The target was Era, a GTP-binding protein from Alphaproteobacteria. Its site consisted of a largely hydrophobic strand, the loop leading into it, and neighbouring strands and helices bearing many polar and charged side chains.

Target sequence: MDRDVRLRTRIRVQALLRQCQSRGVFAAVVVSGDPDAGAVLVKVNTLGNGCWVLSQIRLPDGRPAWMRGTGEQAVTEQEADAYIARQRGYDDDLWVVEVEDRKGWHPLIDEVLL

Starting minibinder, 63 residues: QLPRLGDMTEENIADMYKKMKAQNVDNPDLFEYSFKDKNGNDRTILIAPGSIEMMYRQLKARQ

Folding the sequences together gives this model.
Amino acid sequence: MDRDVRLRTRIRVQALLRQCQSRGVFAAVVVSGDPDAGAVLVKVNTLGNGCWVLSQIRLPDGRPAWMRGTGEQAVTEQEADAYIARQRGYDDDLWVVEVEDRKGWHPLIDEVLL
Amino acid sequence: QLPRLGDMTEENIADMYKKMKAQNVDNPDLFEYSFKDKNGNDRTILIAPGSIEMMYRQLKARQ
Repeated sequence: MDRDVRLRTRIRVQALLRQCQSRGVFAAVVVSGDPDAGAVLVKVNTLGNGCWVLSQIRLPDGRPAWMRGTGEQAVTEQEADAYIARQRGYDDDLWVVEVEDRKGWHPLIDEVLL
Repeated sequence: QLPRLGDMTEENIADMYKKMKAQNVDNPDLFEYSFKDKNGNDRTILIAPGSIEMMYRQLKARQ
């Protein structure tokens, strides 16, 4: 039985960070949100070749998924940060996790629809 | 290369490691660390203890 549906946000964020650590990829929470039910943004930073910001969505059948909130193409870090600031302006409970990898790896690769 | 998250300095990384070890808590929780970055800005992050170990090992390997 998959327990991800019942996990509090803080625990899910910790799991993301451990996945990055196990791959030798640096990541950290740069904005803390609500530990129980906060939504999560993931900034993927390629350290010079652009960024994406991943955001959570719900599929029509109710399952969670991820999308590139900034679109398919990498954006500048400034554009990614502006997107994040706008989302935080609407939702004080958001978590922001930053993942740094020159090749663009992140733990959600198989879960991103866009 | 050292991870570049919020412009952490070598002193930030070493201090973070020291403080994590001083808490001497073997738990899976995130470590909260506040620091002044290389540009003088106040930053706060949450980071996995294993990632702090990784950052510190990389720092020592370059010295």

All structures and binding outcomes were computed, and none was measured experimentally. Each mutant was built on the best design so far, the incumbent, and compared with it.

The first mutant was L5->V + D29->L. Binder loop residue L5 lay against target F26, A27, A28, E98 and E100, while D29 grazed target Q14. The pair was predicted to impair binding. V5 kept only F26, and L29 settled against Q14. The shorter valine probably covered too little surface, although neither change was tested alone.

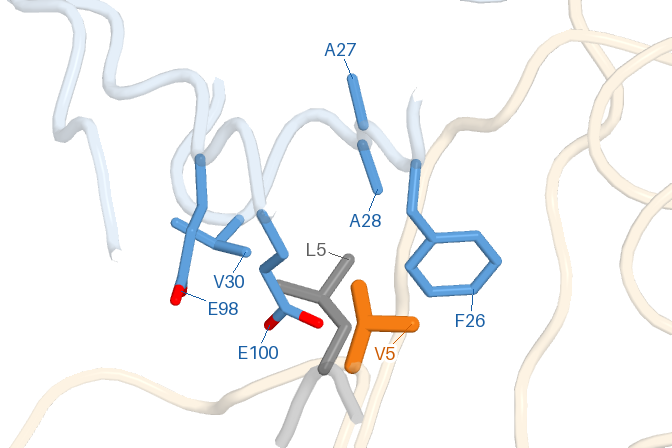
L5->V beside target F26, A28, E98 and E100, with the old side chain gray, the new one orange and target residues blue. The close-ups each come from a single predicted structure, whose polar contacts are dashed; the text goes by what most predictions agree on, which may be fewer bonds.

A48->L changed a binder loop alanine that had no consistent target contact. It scored far above the start and became the incumbent. L48 lay across L17, R18 and Q21 on a target helix, and backbone hydrogen bonds appeared from binder P28 to R18 and from binder G50 and S51 to Q21. Leucine apparently reached nonpolar surface that alanine could not, steadying the nearby backbone.

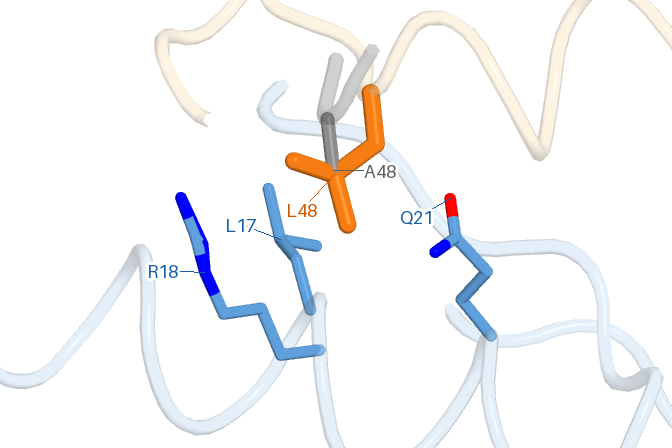
A48->L with target L17, R18 and Q21.

R4->H replaced an arginine in the binder's N-terminal loop that rested on target L47. Predicted binding was essentially unchanged, and the incumbent stayed. H4 only brushed target E98, suggesting that the arginine contributed little in this arrangement.

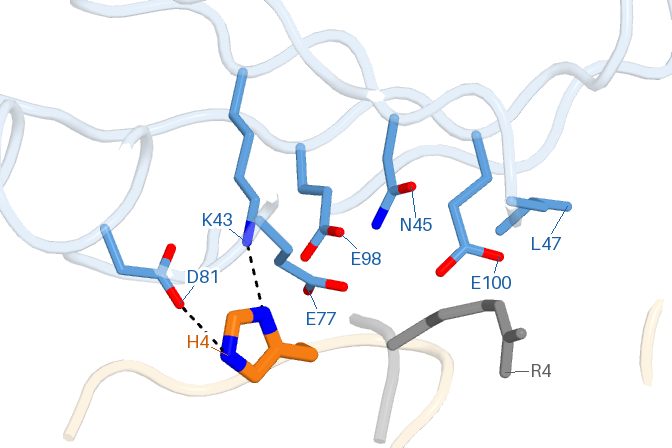
R4->H among target K43, L47, E77, D81 and E98.

L46->S + L48->E + S51->K altered the middle of the interface. Binder L46 paired backbone to backbone with target V29, L48 covered target L17, R18 and Q21, and S51 hydrogen-bonded to Q21. The mutant was expected to be a much weaker binder. It could not be placed reliably on the target. Trading two interface leucines for polar residues was a plausible cause, but no contacts were available to support this.

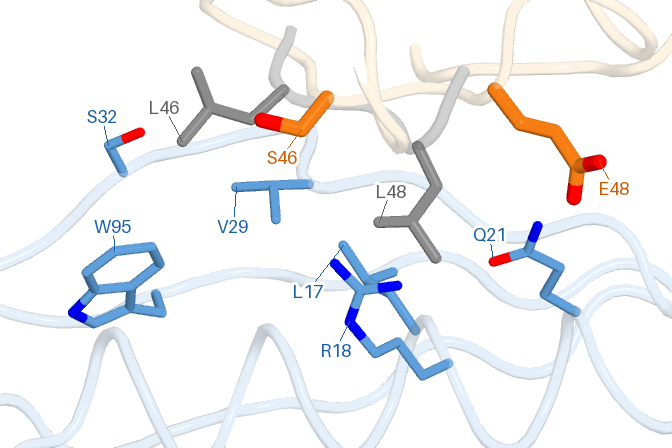
L48->E and L46->S with target L17, R18, Q21, V29 and W95.

In L5->R + I45->D + I47->V, binder L5 had touched target F26 to A28, E98 and E100, while I45 and I47, on the binder's second strand, had met target V30 and A28 respectively. The mutant underperformed in silico. The binder shifted, leaving R5 skimming target L47 and E100, D45 on A28 and V47 on F26. The new charges probably suited this mostly nonpolar patch poorly.

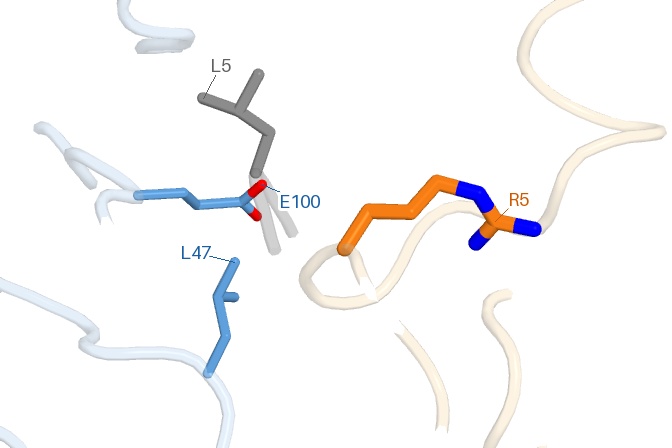
L5->R near target L47 and E100, with the old binder laid onto the new pose.

G50->K + M55->W changed the binder's second helix, where G50 made a backbone hydrogen bond to target Q21 and M55 touched target F26. The pair was predicted to improve binding and was carried forward. K50 lay along Q21 and W55 against F26. Binder S51 lost its hydrogen bond, but R4 now touched target E77 and formed a salt bridge with target D81. The larger side chains may have buried more surface, though their shares could not be separated.

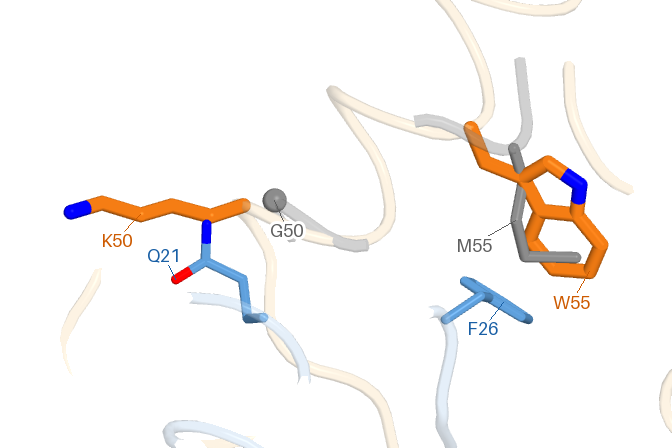
G50->K and M55->W with target Q21 and F26.

Next came L5->N + T44->V. Binder L5 now contacted target A27, A28, V30, E98 and E100, whereas strand residue T44 hardly reached target V29 and V30. This mutant scored far below the incumbent. V44 remained peripheral, N5 made only a backbone hydrogen bond to E100, and binder L2 left target D81 and I84. A small polar residue at position 5 seemed unable to hold the loop in place.

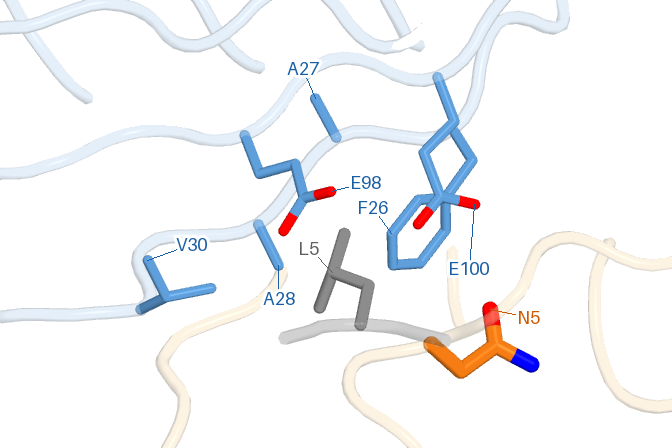
L5->N with target A27, A28, V30, E98 and E100.

S51->T added a methyl group to a binder helix residue in light contact with target Q21 and F26. A weaker binder was expected. T51 pressed against F26, but binder L2 lost target D81 and I84, and binder P3 lost target V31. Those distant losses may have outweighed the local gain, although their cause was unclear.

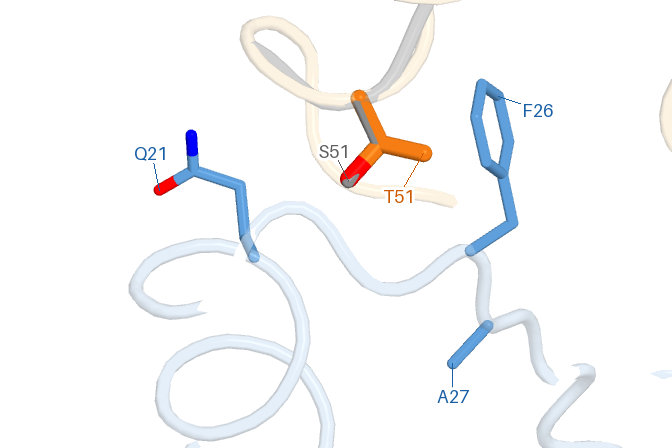
S51->T beside target Q21, F26 and A27.

L5->Y + I45->Y + M54->L replaced the binder leucine lying between target A28 and E98, the isoleucine on target V30, and a helix methionine on target G24 and F26. It scored about level with the incumbent and was not kept. Y5 met F26, Y45 retained V30, and L54 had no steady partner. Binder L2 and P3 lost contacts, while R4 formed salt bridges with target E98 and E100, so a different loop arrangement may have compensated.

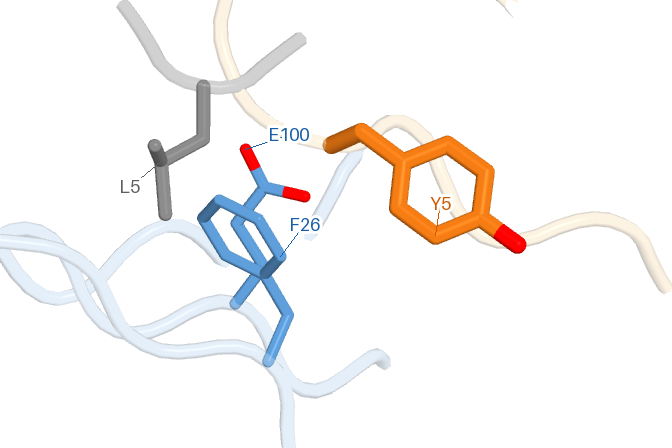
L5->Y with target F26 and E100, the old binder overlaid on the new pose.

D29->S + L30->H + L46->W followed. In the binder, D29 grazed target R10 and Q14, its loop neighbour L30 sat on target Q14 and L17, and L46 sat on target V29 and W95. The changes were predicted to impair binding severely. W46 kept the backbone pairing and reached R10, Q14 and L17 but lost W95, while S29 and H30 made only glancing contacts. The bulky indole may have intruded where L30 had packed, with histidine a poor substitute there.

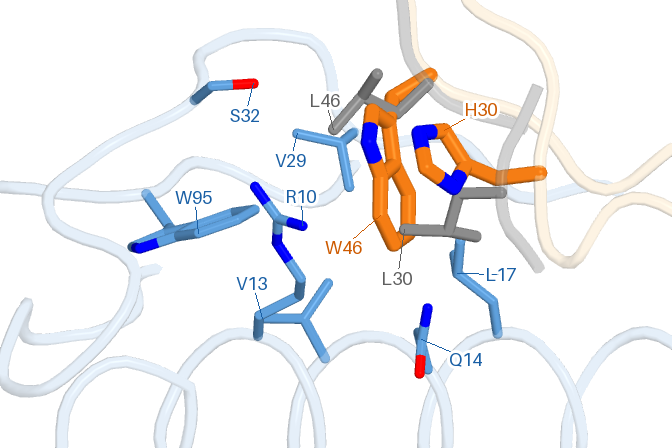
L46->W and L30->H with target R10, Q14, L17, V29 and W95.

Q58->E placed a charge at a binder helix position with no persistent target contact. It scored below the incumbent. E58 found no partner either, and binder L2 and P3 lost target D81 and V31 respectively. Local contacts did not explain the result.

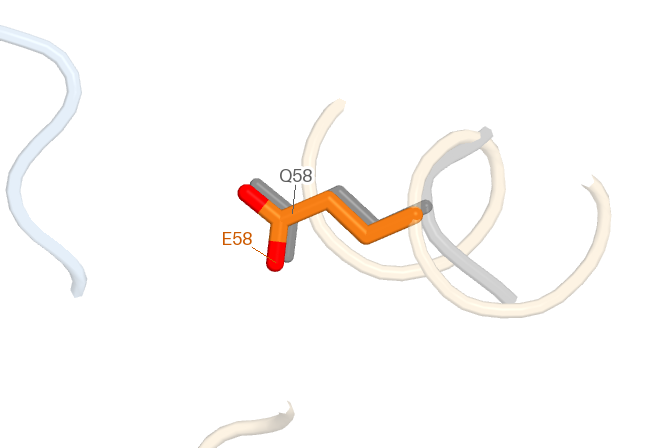
Q58->E, with no target residue close enough to be drawn.

L2->F + D29->L + L30->I involved two binder loops. L2 leaned on target helix residues D81, I84 and R88, D29 was at the rim near target R10 and Q14, and L30 covered target Q14 and L17. In silico, the mutant underperformed. F2 added target V30, V31 and V96, I30 kept leucine's partners, and L29 stayed marginal. The wider contact brought no net benefit, for no evident reason.

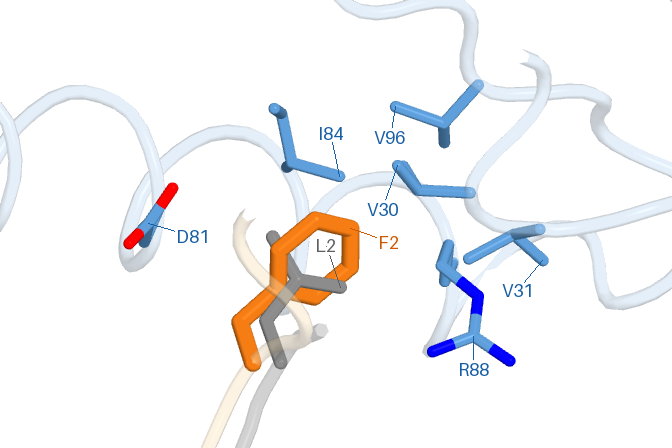
L2->F among target V30, V31, D81, I84, R88 and V96.

L2->K + L48->T + M54->Y changed three binder residues that touched, respectively, the target helix around I84, the target helix around R18, and target G24 and F26. Much weaker binding was predicted. K2 scarcely reached target D81, T48 kept only target L17, and Y54 lay on target Q21 and G24. Losing both leucines' hydrophobic packing was the likely cost.

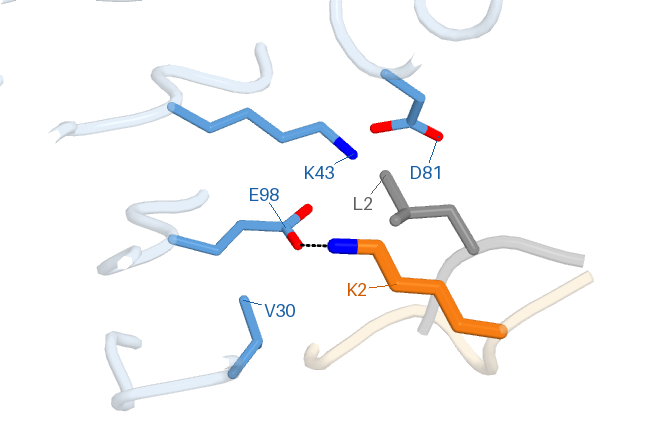
L2->K near target V30, K43, D81 and E98, with the old binder laid onto the new pose.

In L2->F + L46->R + M54->E, the outgoing binder residues had touched target D81, I84 and R88, then V29 and W95, then G24 and F26. The mutant underperformed by a wide margin in silico. F2 again spread onto target valines. R46 kept the backbone pairing and hydrogen-bonded to target S32 but lost leucine's packing, and E54 disengaged. Strand pairing was apparently insufficient without the hydrophobic contacts around it.

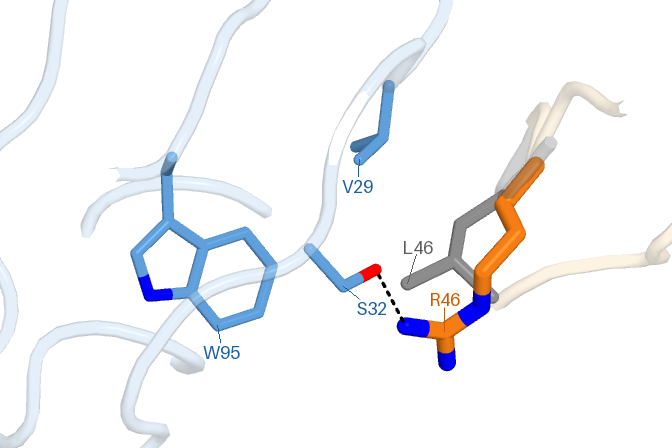
L46->R with target V29, S32 and W95.

P28->D + S51->T + W55->M combined a loop change with two in the helix. Binder P28 made a backbone hydrogen bond to target R18, S51 brushed target Q21 and F26, and W55 rested on F26. The mutant outperformed the incumbent in silico and replaced it. D28 made backbone hydrogen bonds to both target Q14 and R18, T51 and M55 shared F26, and binder M54 gained Q21. Since S51->T alone had scored lower, the benefit presumably came from D28, the restored methionine or their interplay with threonine.

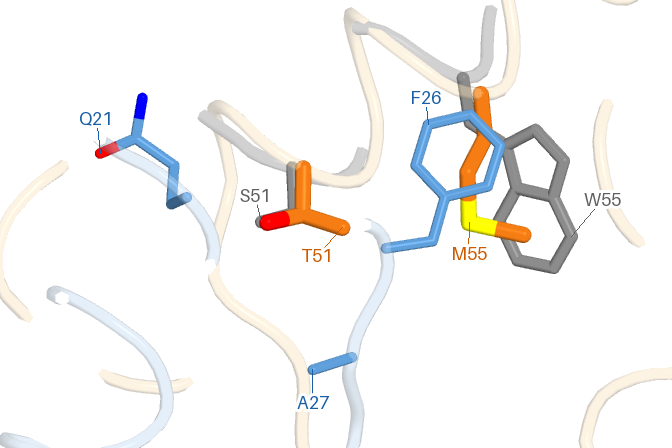
S51->T and W55->M beside target Q21, F26 and A27.

R4->E + D29->L + K50->I altered three binder charges. R4 formed salt bridges with target E77 and D81 while lying near target K43, D29 grazed target Q14, and K50 lay on target Q21. This was expected to be a weaker binder. L29 and I50 kept the same partners, but E4 made only a backbone hydrogen bond to target E100, and binder L2 left target D81 and I84. Charge reversal probably pushed the loop from the acidic helix.

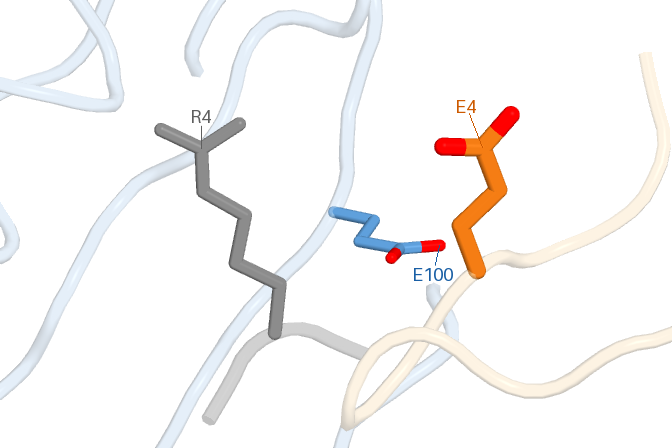
R4->E with target E100, the old binder overlaid on the new pose.

R4->W + L30->K + T51->I replaced the same salt-bridging arginine, along with binder L30 on target Q14 and T51 on target F26. It scored far below the incumbent. No dependable bound structure emerged, so the lost charge pairing and leucine packing remained only candidate explanations.

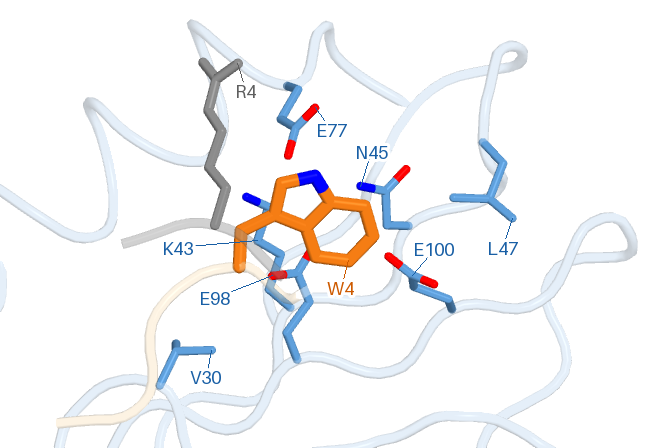
R4->W near target K43, E77, E98 and E100, with the mutant laid onto the earlier design's pose.

I45->T changed the binder strand residue resting on target V30. It was predicted to impair binding. T45 exchanged that packing for a hydrogen bond to the backbone of target V29, which apparently did not repay the lost hydrophobic contact.

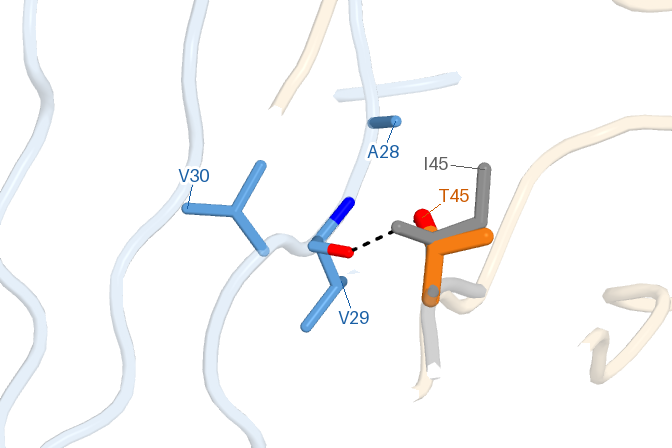
I45->T beside target A28, V29 and V30.

The best design overall carried P28->D + A48->L + G50->K + S51->T, with position 55 back at methionine. It was expected to be a far stronger binder than the start, and its interface was predicted with confidence.

Final sequence: QLPRLGDMTEENIADMYKKMKAQNVDNDDLFEYSFKDKNGNDRTILILPKTIEMMYRQLKARQ

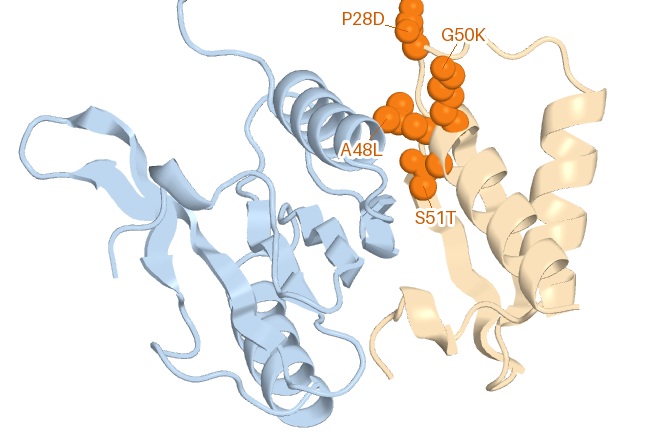
The whole final complex, with the target pale blue, the binder pale orange and side chains that differ from the start as orange spheres.

For this target, the predictions favored a binder strand paired with target V29 and surrounded by hydrophobic packing. The clearest single gain was binder L48 against target L17, R18 and Q21. Binder L46 suited target V29 and W95, and position 45 preferred a sizeable hydrophobic side chain over target V30. In the N-terminal loop, the favored arrangement set binder L2 against target I84, R4 beside target E77 and D81, and L5 over target A27 and A28, although tyrosine at position 5 was tolerated in one combination. Binder T51, M54 and M55 enclosed target F26, K50 lay along target Q21, and L30 and the D28 backbone engaged target Q14.

The predictions disfavored polar or charged replacements at binder positions 2, 5, 30, 45, 46 and 48, valine at 5, tryptophan at 46, and glutamate at 4 or 58. Most of that evidence came from combined changes, so individual blame was uncertain. Extra contacts alone were no guide: mutants with F2 touched more of the target yet scored lower, and T51 was favored only alongside other changes.